# Substitutions in a nanobody against a putative quinol monooxygenase

The target, a putative quinol monooxygenase from Microbacteriaceae: MTYLLINKLTTQPGKRDEVTQILLTSGAAFDDQEACLMSLVSHDTNEDDVVWVQDVWTDRAAHERAMADPRMQEYVRAAIPLLAGMPEQHEIVVAGGKIPFDLG

The starting nanobody: EVQLVESGGGLVQTGGSLRLSCTASGSITNFFAMGWYRQVPGTQYELVAGIYFGYVDYYEDSVKGRFTISRDNAKNTLYLQMNSLKPEDTGMYYCAGRERNESDESWGQGTQVTVSS

A model of the two together, with the target as the first chain:
Amino acid sequence: MTYLLINKLTTQPGKRDEVTQILLTSGAAFDDQEACLMSLVSHDTNEDDVVWVQDVWTDRAAHERAMADPRMQEYVRAAIPLLAGMPEQHEIVVAGGKIPFDLG
Amino acid sequence: EVQLVESGGGLVQTGGSLRLSCTASGSITNFFAMGWYRQVPGTQYELVAGIYFGYVDYYEDSVKGRFTISRDNAKNTLYLQMNSLKPEDTGMYYCAGRERNESDESWGQGTQVTVSS
Repeated sequence: MTYLLINKLTTQPGKRDEVTQILLTSGAAFDDQEACLMSLVSHDTNEDDVVWVQDVWTDRAAHERAMADPRMQEYVRAAIPLLAGMPEQHEIVVAGGKIPFDLG
Repeated sequence: EVQLVESGGGLVQTGGSLRLSCTASGSITNFFAMGWYRQVPGTQYELVAGIYFGYVDYYEDSVKGRFTISRDNAKNTLYLQMNSLKPEDTGMYYCAGRERNESDESWGQGTQVTVSS
């Protein structure tokens, strides 16, 4: 099943750009990951310390393997002290839409 | 709703060790992020150690090398092994986590750790 992960990260004051850079760099390091169909890093329009990350994955196990990769773990570890709390993560199934990938 | 219950706090001398446990009423694997926070009254909560995505462990600089976070999925329990304790480690220790698809954090009621000189 194709699923979308919606992550909301609240950063320490003034740290949004630094967190954004870590997220974009880690995304680029895994650009050849076939199981990650889309990844977006976005800034909240109202809150200067909120970053949204939306990933589309072919399956949960592929995402879990990516997060277990030591290279990805170092990016995550670098971001954690820049956050103001635990991120939120919502997992939902893609039912369709105008999308740049085929549903399996 | 998942409840978190801490145990293992107490009074210990400088250089001593304690092991904190945090038992969840449901599956601990539902927590996308879990960790230990501490607070001295009148101060902000300080993240001591955490496990993110089930695999990434993080430690605050002042505890790195002395504390070890771990979990036992079969027992639905998060642990904090605290070695080489210092008076500065004194505080109320809280287990906290955020489940996938939940907007609210889950927090335990805390367990007191007191390190005497």

All structures and binding outcomes here are computed predictions, not measurements.

1. The binder with F53L should bind the target about as avidly as its parent, the starting nanobody. In CDR2, leucine rests against target M67 and V76 just as phenylalanine does, suggesting that this hydrophobic contact does not require a ring. The parent keeps F53.

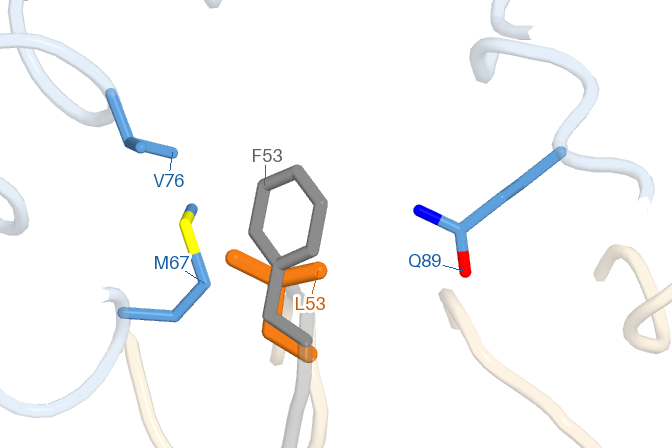
F53L near target M67, V76 and Q89, with the old side chain gray, the new one orange and target residues blue. Throughout, dashed lines are the polar contacts of just the one model drawn; a bond that most other predictions lack is treated as absent in the text.

2. F32V/Y52N/E105P is predicted to reduce affinity and is dropped. In CDR1, F32 covers target P87, E88 and Q89, whereas valine reaches only Q89. In CDR2, asparagine merely grazes target I80 and P87, where Y52 sits snugly. CDR3 position 105 brushes target M86 either way. Lost nonpolar contact may explain the decline, but no substitution is isolated.

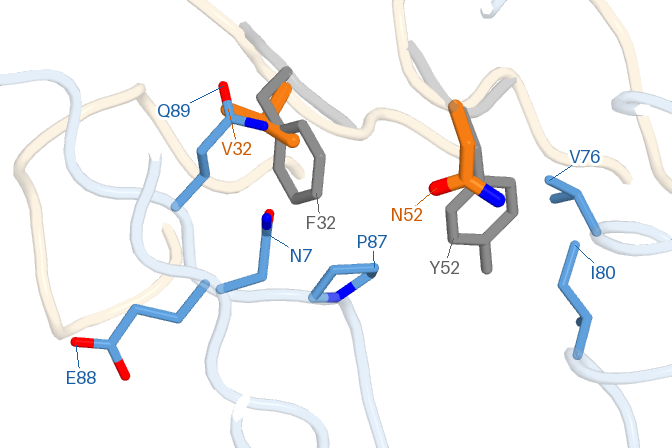
F32V and Y52N near target I80, P87, E88 and Q89.

3. Once V56L is in the sequence, predicted affinity is about unchanged. Both side chains lie against the target helix at Q73, V76 and R77, so this CDR2 site appears to tolerate an extra carbon. Binder Y52 and E105 gain contact with target M86 without evident benefit, and V56 stays.

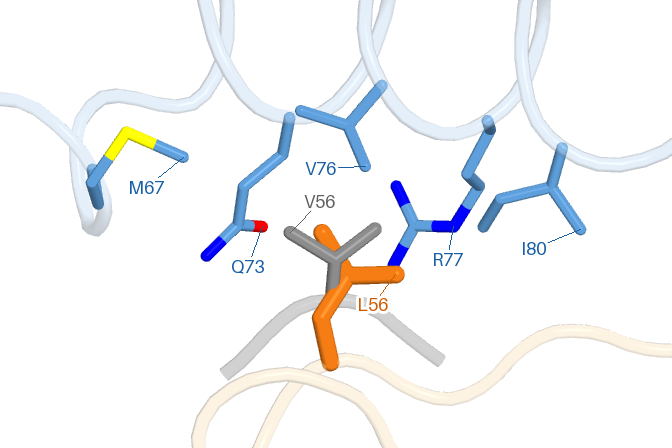
V56L beside target Q73, V76 and R77.

4. The Y52K variant is expected to bind far less avidly than the parent and is discarded. It cannot be placed reliably on the target, so its contacts are unknown. A flexible, charged lysine is probably a poor replacement for a ring lying on nonpolar target I80 and P87.

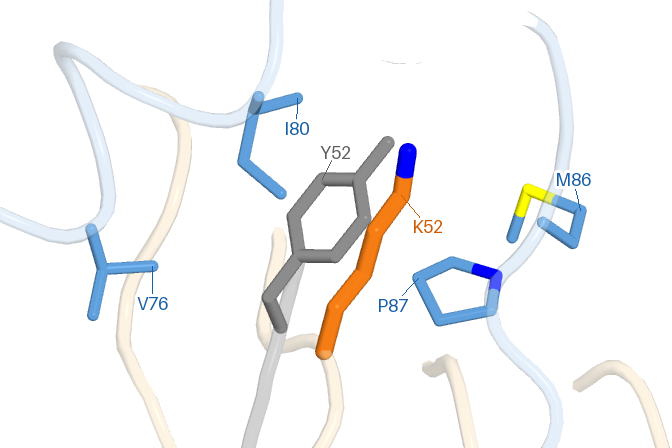
Y52K with target V76, I80, M86 and P87.

5. The computed annotation for Y52R/E102H/S103K is strongly affinity-reducing, so the parent stands. Arginine only skims target I80 and P87, which tyrosine covers. In CDR3, H102 remains peripheral, while K103 settles against target E88. That new contact apparently cannot offset the missing ring, a reading consistent with Y52K.

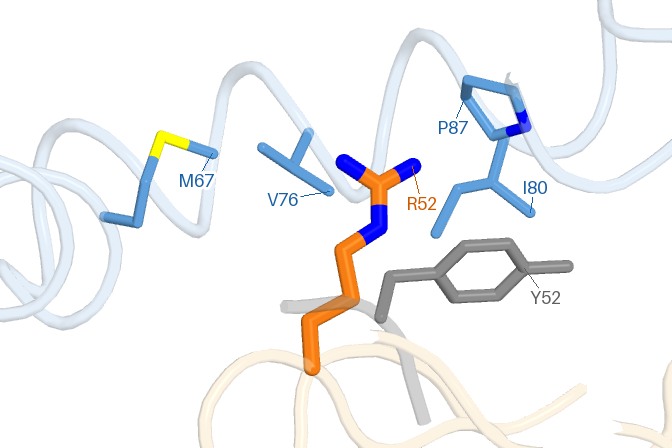
Y52R with target V76, I80 and P87.

6. With Y58D/R98F in place, predicted affinity is much lower, and the pair is rejected. In the parent, Y58 in CDR2 lies on target I80 and P81, and R98 in CDR3 hydrogen-bonds to the target backbone at M86 and P87. No dependable model of the variant complex emerges. Aspartate seems ill suited to a nonpolar patch, but either change could be responsible.

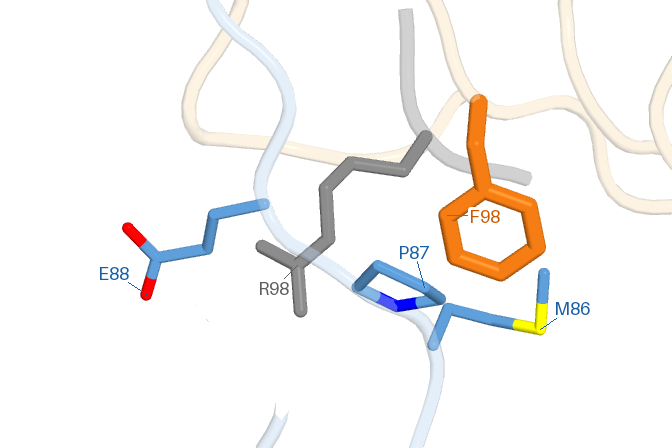
R98F with target M86, P87 and E88.

7. The binder with F32L/F53L/R98Y is predicted to bind far less avidly than the parent, which is retained. Its placement is too uncertain to read contacts from. Since F53L alone is neutral, suspicion falls on the other two changes, which replace side chains that both meet target P87 and E88, or on the combination.

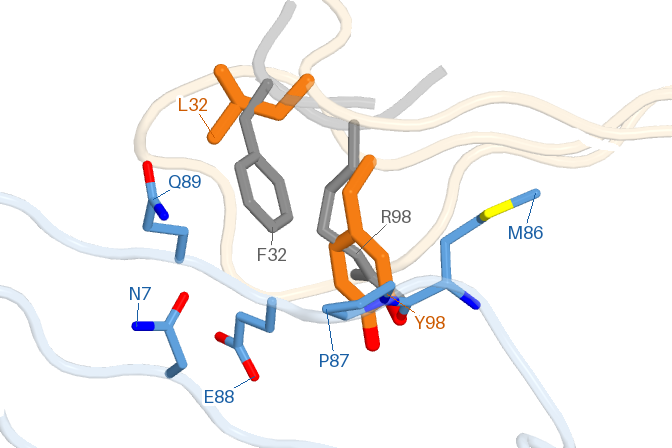
R98Y and F32L near target M86, P87, E88 and Q89.

8. F32A/M34I/S103P is predicted to enhance affinity and becomes the parent. Alanine keeps contact with target Q89 but gives up P87 and E88. Binder A33 and F53 now reach target P87 as binder R98 eases off it, and F53 also meets target Q89. I34 has no persistent target contact, and P103 only grazes target E88. Removing the ring may let its neighbors settle closer, though the credit belongs to all three changes together.

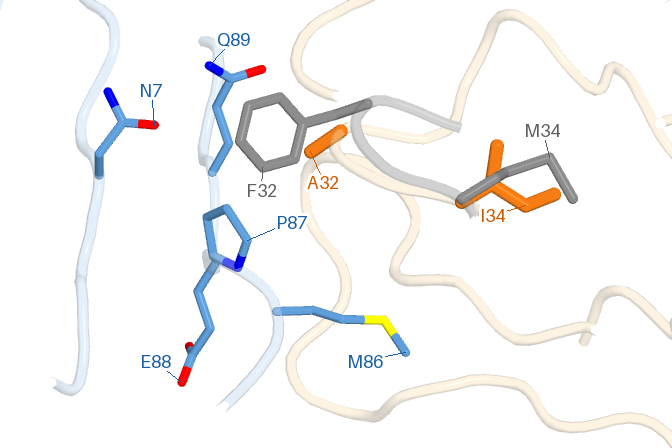
F32A and M34I near target M86, P87, E88 and Q89.

9. Once Y55S is in the sequence, predicted affinity is higher, and this variant becomes the parent. The CDR2 tyrosine leans on target E64, M67 and A68. Serine instead hydrogen-bonds to the backbone of target M67, while its own backbone bonds to target Q73. A small polar residue seems to fit this helical surface better, even though binder R100 loses its hydrogen bond to target Q89.

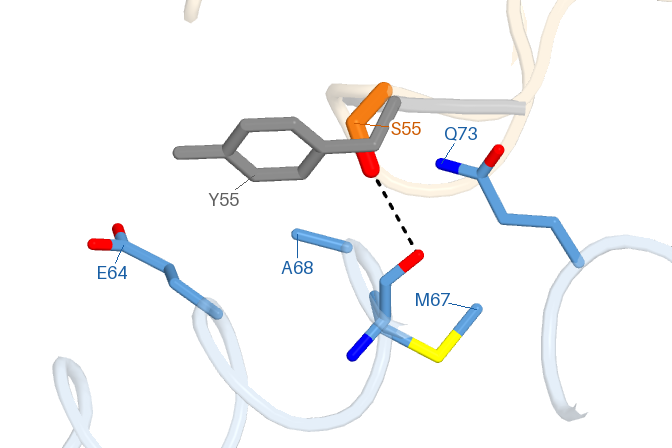
Y55S beside target E64, M67, A68 and Q73.

10. The T29S variant is expected to bind about as avidly as the parent. Neither threonine nor serine makes lasting contact with the target from this CDR1 position, which probably explains the indifference. T29 stays.

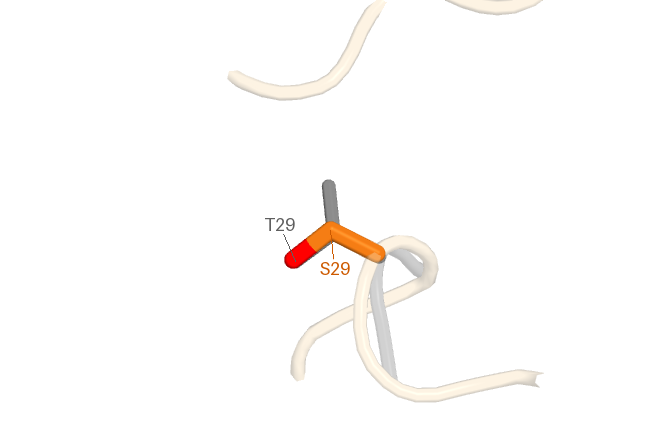
T29S, with no target residue close enough to draw.

11. The computed annotation for Y58E/R98K is strongly affinity-reducing, and neither substitution is kept. Y58 spans target R77, I80 and P81, but glutamate retains only I80. Lysine still touches target M86 and E88, without arginine's hydrogen bond to the P87 backbone. Keeping the positive charge is not enough here, and an acid at binder position 58 is again a plausible liability.

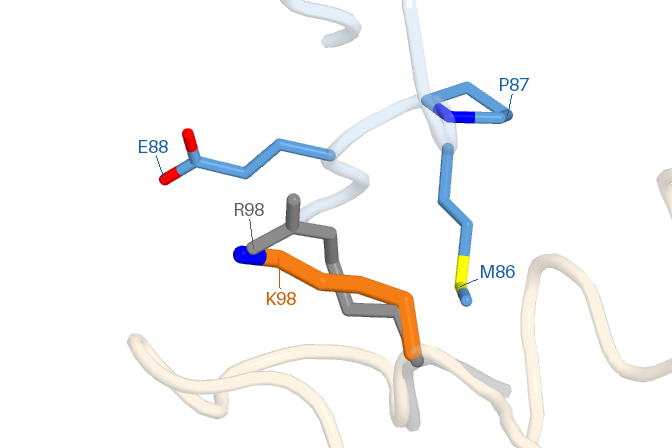
R98K with target M86, P87 and E88.

12. With Y52W/Y58F/R98F in place, predicted affinity is lower, so the parent stands. W52 adds target M86 to tyrosine's contacts, and F58 keeps target I80 and P81 but loses R77. F98 lies across target M86, P87 and E88 with no hydrogen bond. Binder F53 leaves target P87, and binder S55 trades its bond to target M67 for one to Q73, so the new rings may unsettle their neighbors.

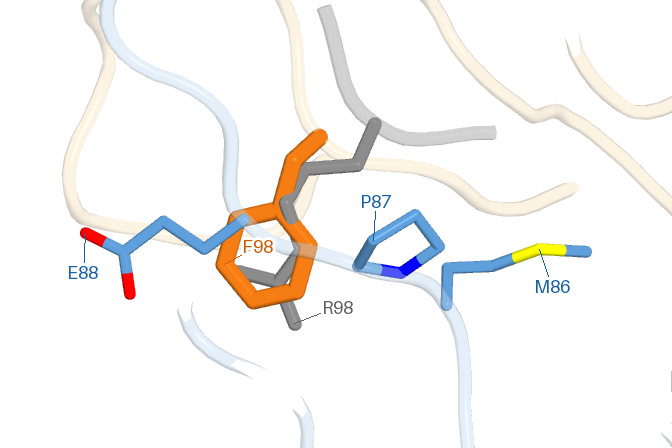
R98F beside target M86, P87 and E88.

13. The binder with R98A/R100I is expected to bind more avidly than the parent and replaces it. Alanine touches only target M86, giving up E88 and the P87 backbone bond, while I100 loosens arginine's contact with target Q89. Binder E105, however, gains a hydrogen bond to the backbone of target M86. Removing the long arginines may make room for it, though their effects cannot be separated. R98 is evidently dispensable in this setting.

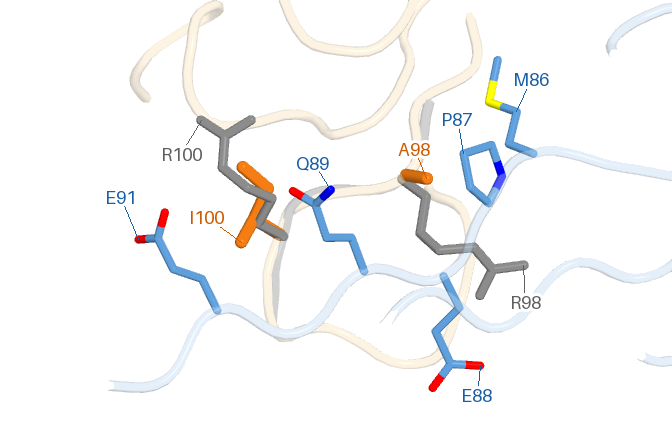
R98A and R100I near target M86, P87, E88, Q89 and E91.

14. A32T/F53T/I100Q is predicted to reduce affinity and is set aside. T32 keeps alanine's contact with target Q89, and Q100 gains a hydrogen bond to it. T53 still meets target M67 and V76, but both it and binder A33 lose target P87, and binder S55 loses its bond to target M67. These losses appear to outweigh the new polar contacts.

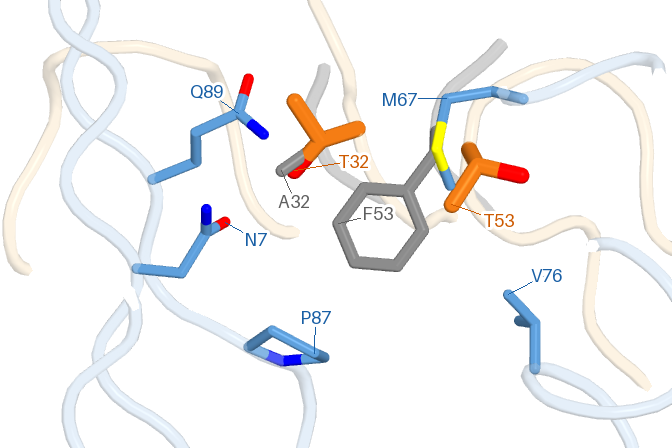
F53T and A32T near target M67, V76, P87 and Q89.

15. Once A32E/I34V/A96Q is in the sequence, predicted affinity is much lower, and the parent is retained. E32 adds a hydrogen bond to target Q89, and position 34 stays marginal. In CDR3, Q96 presses on target M86, which alanine hardly reaches. Binder Y37 loses its contact with that methionine and binder E105 its hydrogen bond, suggesting that glutamine crowds out better partners.

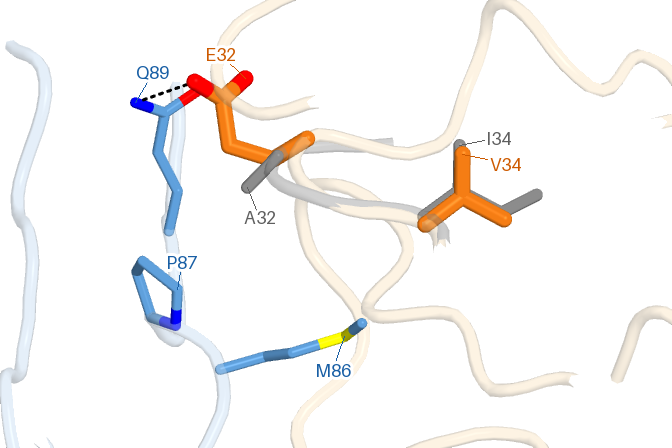
A32E and I34V near target M86, P87 and Q89.

16. The Y52L/A98V/N101T variant is expected to bind far less avidly than the parent and is dropped. V98 still meets target M86, and T101 preserves asparagine's bonds from CDR3 to the target backbone at Q89 and E91. Leucine holds target I80 but loses P87, while binder S55 loses its bond to target M67. The missing Y52 ring is a likely contributor, although it is not isolated here.

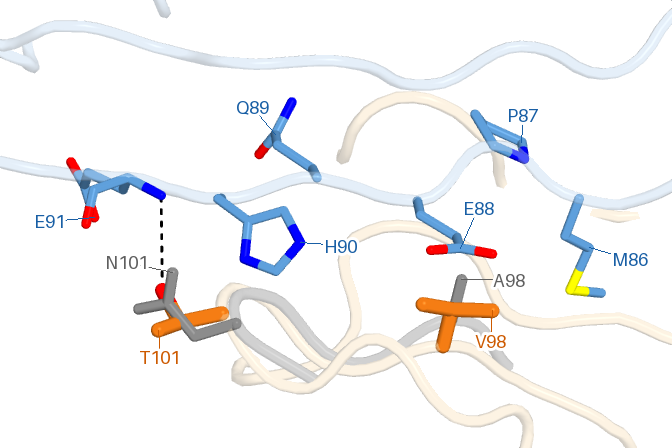
N101T and A98V along target M86 to E91.

17. The computed annotation for A33K/G35N/Y52I is strongly affinity-reducing, so the parent stands. The nanobody docks differently: K33 and N35 in CDR1 hydrogen-bond to target Q73, whereas A33 and G35 face target M86. I52 meets target M67 and V76 instead of I80 and P87. Larger polar residues and the loss of the ring probably spoil the original nonpolar fit together.

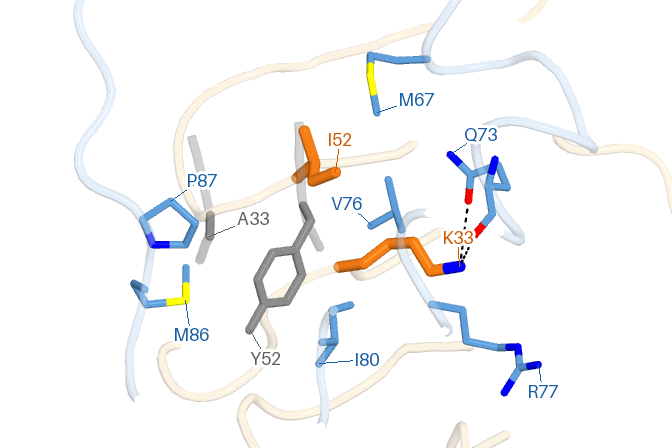
Y52I and A33K with target M67, Q73, V76, I80, M86 and P87.

The best design overall is variant 13, which carries F32A/M34I/Y55S/R98A/R100I/S103P. It is predicted to bind far better than the starting nanobody, with a confidently modelled interface.

Its sequence: EVQLVESGGGLVQTGGSLRLSCTASGSITNFAAIGWYRQVPGTQYELVAGIYFGSVDYYEDSVKGRFTISRDNAKNTLYLQMNSLKPEDTGMYYCAGAEINEPDESWGQGTQVTVSS

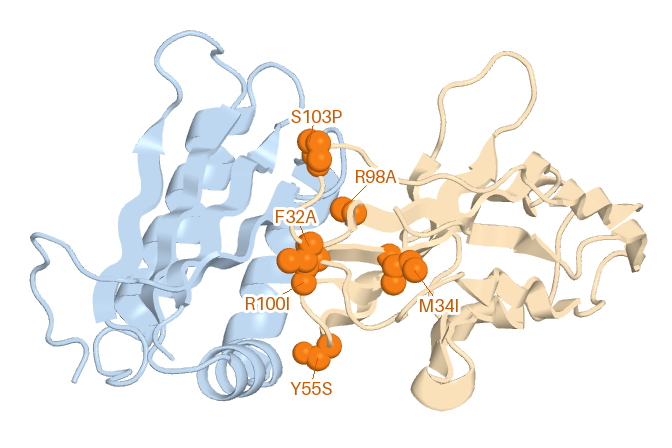
The final complex, with the target pale blue, the binder pale orange and side chains that differ from the start as orange spheres.

The predictions favor nonpolar cover for target I80, P81, M86 and P87, supplied by the binder's aromatic Y52, Y58 and framework Y37, and by small A33 and A98. Along the target helices, they favor hydrophobic residues at binder positions 53 and 56, where leucine is tolerated, and serine at 55. Hydrogen bonds from binder S55, N101 and E105 to the target backbone complete the fit. Alanine suits binder positions 32 and 98, though each is tested only alongside other changes.

The predictions argue against replacing binder Y52 and, on evidence from combined substitutions, against acids at 58, aromatic rings at 98 and larger polar residues at 33, 35 or 96. They also disfavor adding contacts at the expense of the existing fit around target M86 and P87.